Student: How does a small protein grip a surface where greasy patches lie among hydroxyls and charges, when every polar group it buries needs a new partner? That is the problem posed by this bacterial deazaflavin-dependent oxidoreductase of the nitroreductase family.

The target is: MASDQKADTFETPPYDEIPAITRSHVAFLESTNDEEAWLSAGMKSVIIQTVGRKSGKAHKVVLPYWADAGGHRILAASYAGGPVNPAWYHNLADRQANPTIWVKERSFEGHLRADLLVDEDYRTVWDGLTSDRPWYLDYLAKTKRTSIPLIRLIEPEA

The starting 90-residue minibinder is: GVLYDSVDIVAERDKANRIITLIVSVRSKNREQIIHLPPESEEGVEELVALLKELLNSKDPSDKAAFRELLAVIQAFETGDKKLIELARQ

Tutor: All the structures and effects we discuss are inferred by computation, not measured. Each trial makes substitutions in the binder and is compared with the best design so far.

Student: I'd welcome your opinion on whether Leu52Val with Gln75Leu pushes affinity up or down.

Tutor: Neither direction, the prediction suggests, so we keep the starting design. In the binder's first helix, the smaller valine still reaches target Phe28. In its second, position 75 trades a hydrogen bond to target Ser40 for nonpolar contact with His25, Val62 and Pro64, perhaps an even exchange.

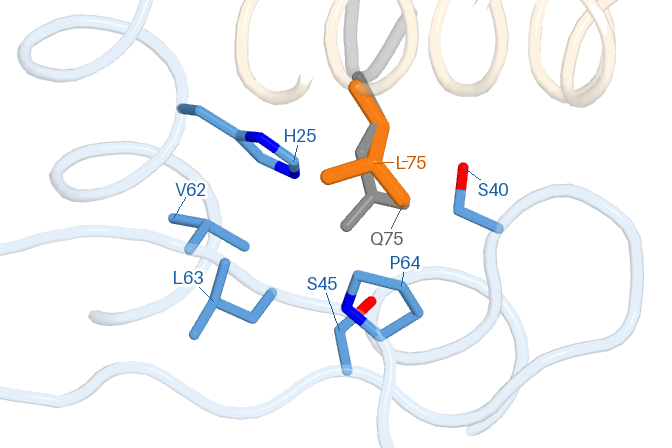
Gln75Leu near target His25, Ser40, Val62 and Pro64, with the old side chain gray, the new one orange and target residues blue. These views use one predicted model apiece and draw its polar contacts as dashes; a bond that most other predictions lack is treated as absent in the text.

Student: What consequence do Arg13His and Phe67Leu have for binding?

Tutor: Predicted binding becomes stronger, and both are carried forward. Yet position 13, in the first strand, loses its salt bridge to target Glu11, and Leu67, in the second helix, only grazes target Phe28 and Glu36, where phenylalanine rested. Binder Val45 and Leu56 gain contacts, so the helices may settle better, but the local changes don't explain the gain.

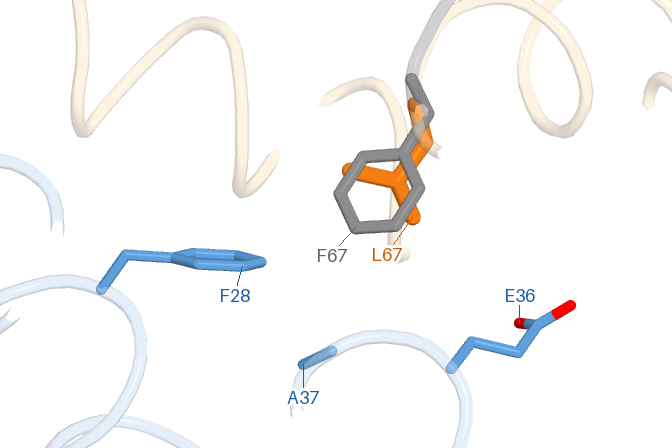
Phe67Leu beside target Phe28, Glu36 and Ala37.

Student: Are Pro39Leu and Gln75Met harmful or helpful to the complex?

Tutor: Roughly neutral in the model, so neither stays. Loop residue 39 moves from target Ala20 and Ile21 to Pro13. Methionine gives up glutamine's hydrogen bonds to target Ser40 and Ser45, but its flexible chain lies against Ser40, Val62, Leu63 and Pro64.

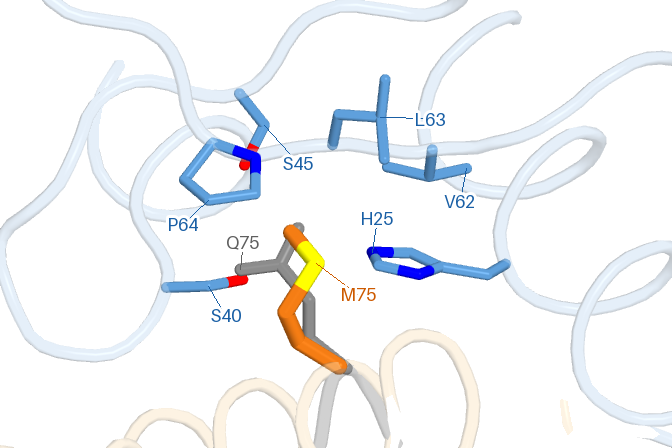
Gln75Met among target Ser40, Ser45, Val62, Leu63 and Pro64.

Student: Is binding worse or better with Lys53Glu and Lys64Gln?

Tutor: Far worse, as predicted, and no reliable bound arrangement emerges. Previously Lys53, in the first helix, lay against target Phe28, and Lys64, in the second, formed a salt bridge with target Glu36. Removing two positive charges and adding a negative one near an acidic patch is a plausible cause, though either substitution could dominate.

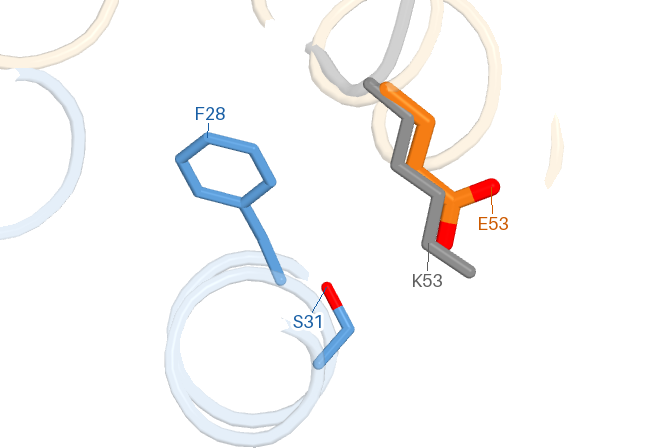
Lys53Glu, laid onto the earlier design's pose, near target Phe28 and Ser31.

Student: Is the variant with Leu48Arg, Gln75His and Leu87Phe a stronger or weaker binder than the best design so far?

Tutor: Much weaker, by prediction. Arg48, in the first helix, adds a hydrogen bond to target Ser24, and His75 keeps one to Ser40. Phe87, in the third helix, retains target Trp135 but loses Ala41. Putting a charge where leucine sat may cost more than a hydrogen bond repays.

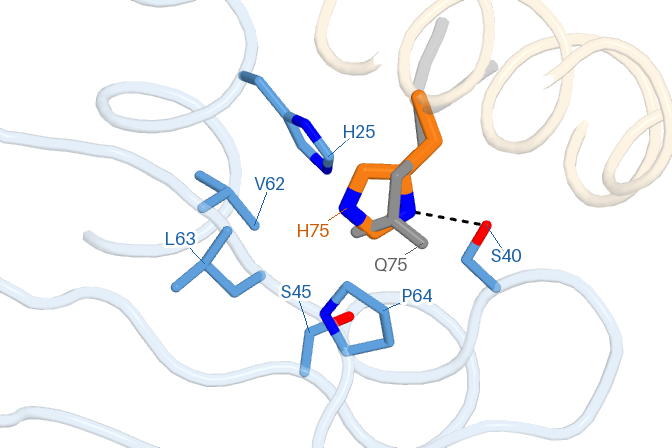
Gln75His near target His25, Ser40 and Val62.

Student: Do Tyr4Phe, Leu52Phe and Leu87Arg push affinity up or down?

Tutor: Down, in the model. Position 4, in an early loop, has no lasting target contact either way, and Phe52 still meets target Phe28. Arg87 keeps target Trp135 but loses Ala41, as phenylalanine did, hinting that leucine fits that spot better.

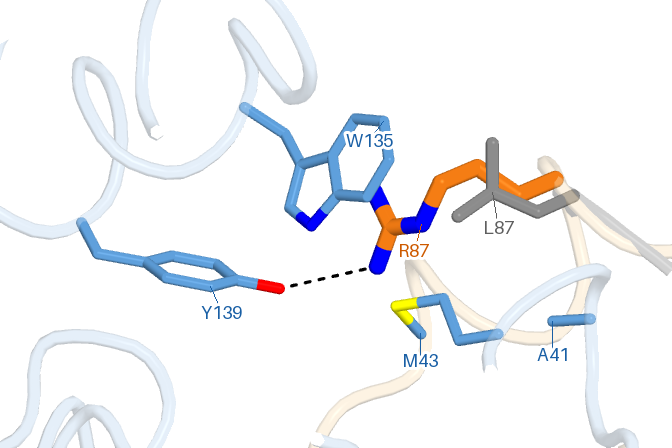
Leu87Arg near target Ala41, Met43, Trp135 and Tyr139.

Student: What do Arg18Tyr, Leu48Gln and Glu78Gln do to binding?

Tutor: Predicted binding becomes much weaker. Position 18, in the second strand, stays clear of the target. Gln48 hydrogen-bonds to target Ser24, while Gln78, in the second helix, keeps glutamate's bonds to target Thr22 and His25. Those bonds don't reveal the cause, but polar replacements for Leu48 have now accompanied two large losses.

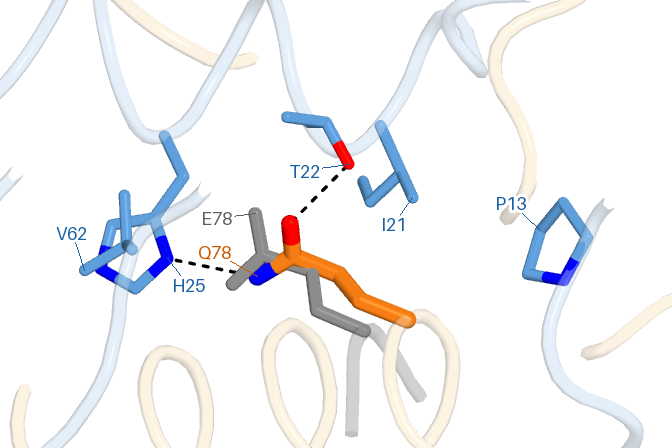
Glu78Gln near target Ile21, Thr22 and His25.

Student: Are Glu78Asp and Lys82Gln harmful or helpful?

Tutor: They are predicted to be harmful. Aspartate keeps the charge but is one carbon shorter, and the hydrogen bonds to target Thr22 and His25 disappear, suggesting that reach matters. Meanwhile position 82, in the third helix, exchanges a salt bridge with target Asp8 for contact with Thr9 and Phe10, which may also cost something.

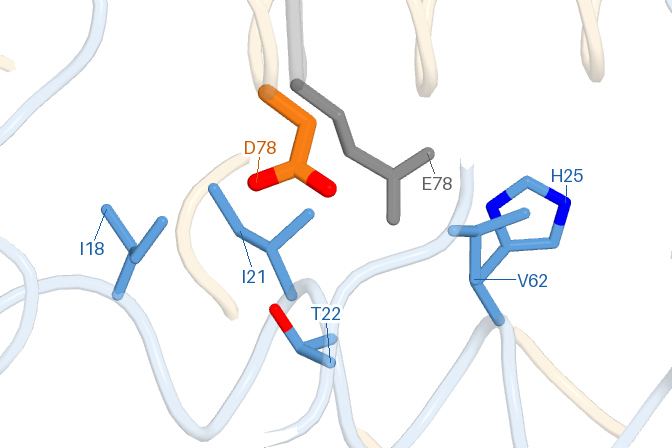
Glu78Asp near target Ile18, Ile21, Thr22 and His25.

Student: Is binding worse or better with Gln75Met and Lys83Gln?

Tutor: Essentially unchanged in the prediction, so neither is kept. Met75 again replaces hydrogen bonds with contact around target Val62, Leu63 and Pro64. In the third helix, Gln83 only brushes target Trp135, against which lysine rested. Both effects could be small, or they could cancel.

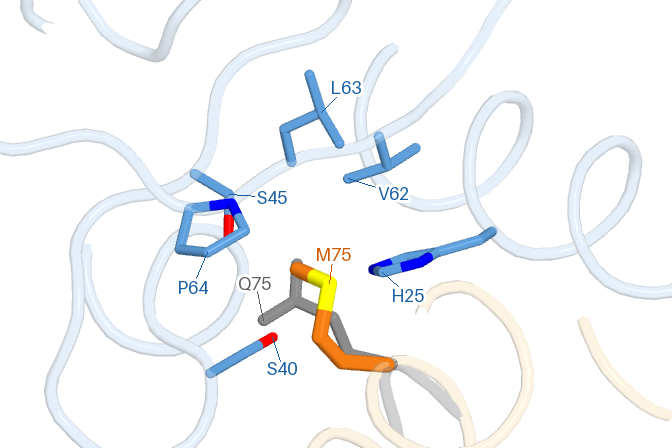
Gln75Met beside target Ser40, Val62, Leu63 and Pro64.

Student: Is the Glu42Arg and Glu78Ile variant stronger or weaker than the best design so far?

Tutor: It is expected to bind far more weakly. Reversing the charge at loop position 42 removes a salt bridge with target Arg23. Isoleucine at 78 finds target Ile18 and Ile21 but cannot hydrogen-bond to Thr22 or His25. The added nonpolar contact apparently fails to cover those losses.

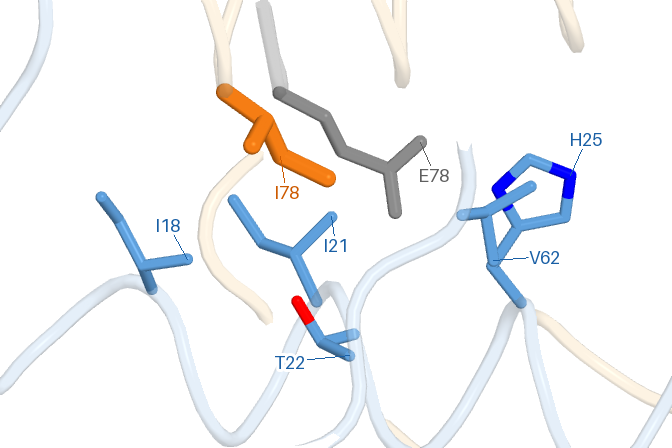
Glu78Ile near target Ile18, Ile21, Thr22 and His25.

Student: I'd welcome your opinion on whether Glu78Lys, Leu84Phe and Ile85Val push affinity up or down.

Tutor: Neither way, it seems from the model, and none is retained. Lys78 lies along target Ile21 and still hydrogen-bonds to His25, so a negative charge there seems dispensable in this combination. In the third helix, Phe84 swaps target Ala41 for Ser40, Met43 and Pro64, possibly compensating, while Val85 loses a marginal contact with target Phe10.

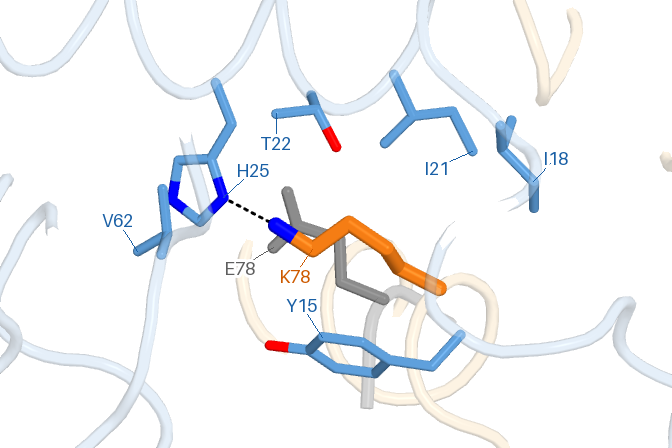
Glu78Lys near target Ile21, Thr22 and His25.

Student: What consequence do Arg18Lys, Ser41Gly and Gln75Met have?

Tutor: Predicted binding becomes stronger, and all three are carried forward. Lys18 remains away from the target. Loop residue 41, previously without a steady partner, now makes a backbone hydrogen bond to target Arg23, perhaps through glycine's flexibility. Met75 takes its familiar place, and binder Ala11 and Ile20 gain contact with target Pro13. Methionine appeared in two neutral trials, so it cannot simply take the credit.

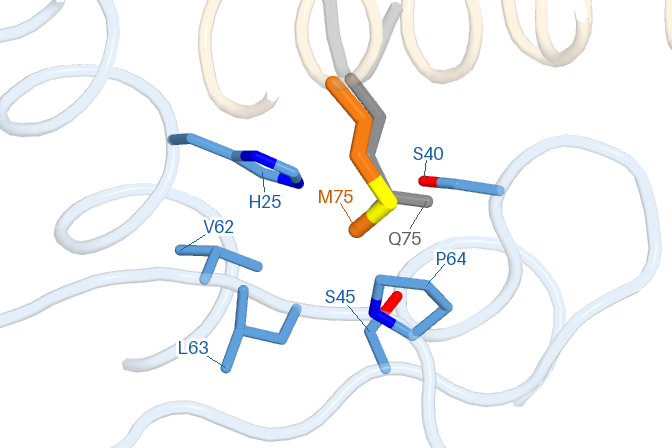
Gln75Met alongside target Ser40, Val62, Leu63 and Pro64.

Student: Are Leu71Asn, Asp81Gly and Lys82Arg harmful or helpful?

Tutor: Very harmful, the model suggests, and the binder shifts on the target. In the second helix, position 71 abandons target Phe28 and Ala37 for hydrogen bonds to the backbone of Glu36 and Leu39. Loop residue 81 loses its bond to target Tyr139, and Arg82 loses target Phe10. Several anchors probably loosen together.

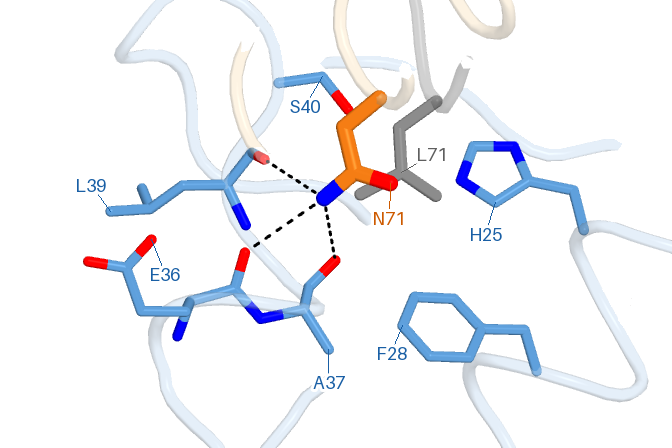
Leu71Asn near target Phe28, Glu36, Ala37 and Leu39.

Student: Is binding worse or better with Phe77Thr, Thr79Trp and Leu87Tyr?

Tutor: Worse, by prediction. Late in the second helix, Trp79 reaches target Tyr15, Leu63, Tyr79 and Trp88 and bonds to the backbone of Val62, where threonine made only faint contact. But Thr77 leaves target Thr12, Pro13 and Ile18 for Phe10. Tyr87 keeps both of leucine's partners. The lost ring at 77, or crowding by tryptophan, may outweigh the new contacts.

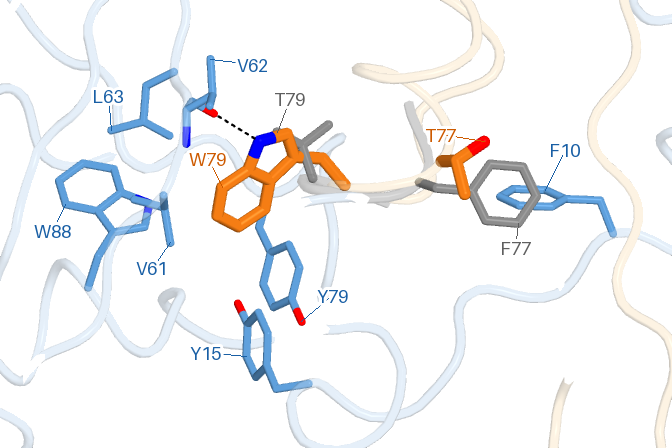
Thr79Trp and Phe77Thr near target Phe10, Tyr15, Val62, Leu63, Tyr79 and Trp88.

Student: Is the Ile85Glu and Ala88Pro variant a stronger or weaker binder?

Tutor: Weaker, as computed. Position 85 only skims target Phe10 before and after, and 88 loses a slight contact with target Ala41. That explains little, though proline lacks a backbone amide hydrogen and could disturb the third helix.

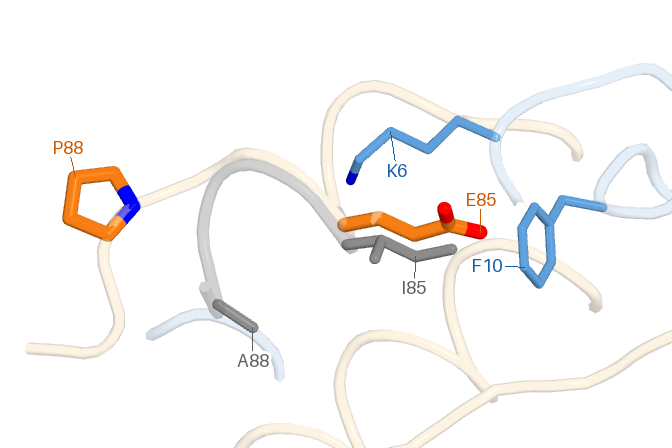
Ile85Glu and Ala88Pro with target Lys6 and Phe10.

Student: Do Leu37Gln and Glu78Gln push affinity up or down?

Tutor: Down, the prediction says. In the third strand, Gln37 keeps target Ala20 and bonds to Ser24 but loses Ile21. Gln78 preserves both hydrogen bonds while losing close packing with target His25 and Val62. Poorer nonpolar fit or the missing charge could be responsible.

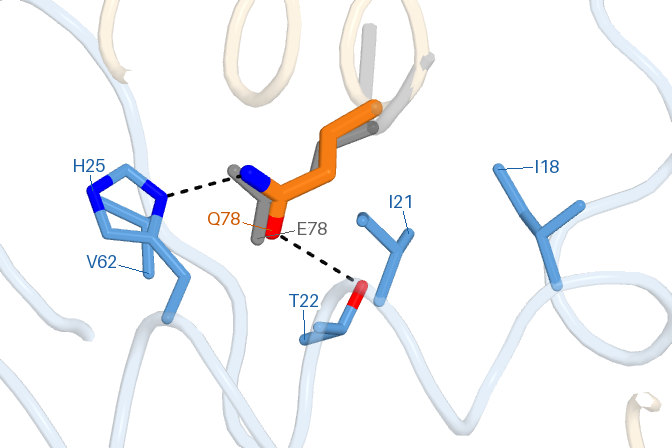
Glu78Gln beside target Thr22, His25 and Val62.

Student: Which design is best overall?

Tutor: The one combining Arg13His, Phe67Leu, Arg18Lys, Ser41Gly and Gln75Met. It is predicted to bind far better than the start, with a confidently modelled interface.

Its sequence is: GVLYDSVDIVAEHDKANKIITLIVSVRSKNREQIIHLPPEGEEGVEELVALLKELLNSKDPSDKAALRELLAVIMAFETGDKKLIELARQ

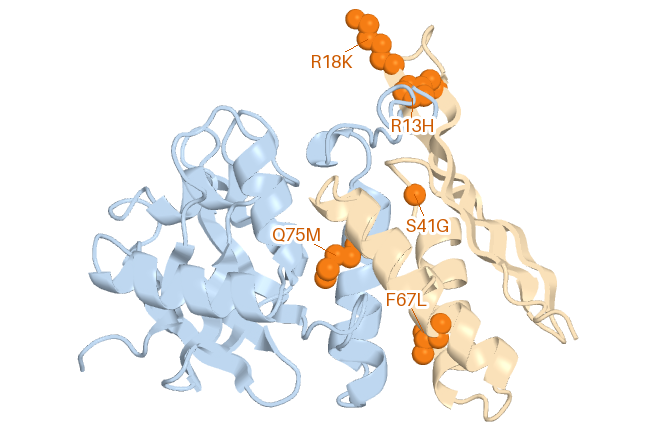
The whole final complex, with the target pale blue, the binder pale orange and side chains that differ from the start as orange spheres.

Student: So what does this target want from a binder?

Tutor: The predictions favor nonpolar cover along the target's helix from Ala20 to Phe28, supplied by binder Leu37, Val45, Leu48, Leu52, Leu56 and Leu71. Binder Phe77 covers target Pro13 and Ile18, and Leu87 spans Ala41 and Trp135. Position 75 tolerates glutamine, leucine or methionine.

Around these, they favor matched polar partners: binder Glu42 and the Gly41 backbone for target Arg23, Lys64 for Glu36, and Asp81 for Tyr139. Position 78 seems to want a long side chain that hydrogen-bonds to target His25, with glutamate also reaching Thr22.

Because substitutions came in groups, the warnings are inferences. The predictions argue against polar replacements for binder leucines 37, 48 and 71, larger residues at 87, short or purely nonpolar ones at 78, and proline in the third helix. They also discourage reversing the charge at 42 or removing the lysines at 53 and 64 together.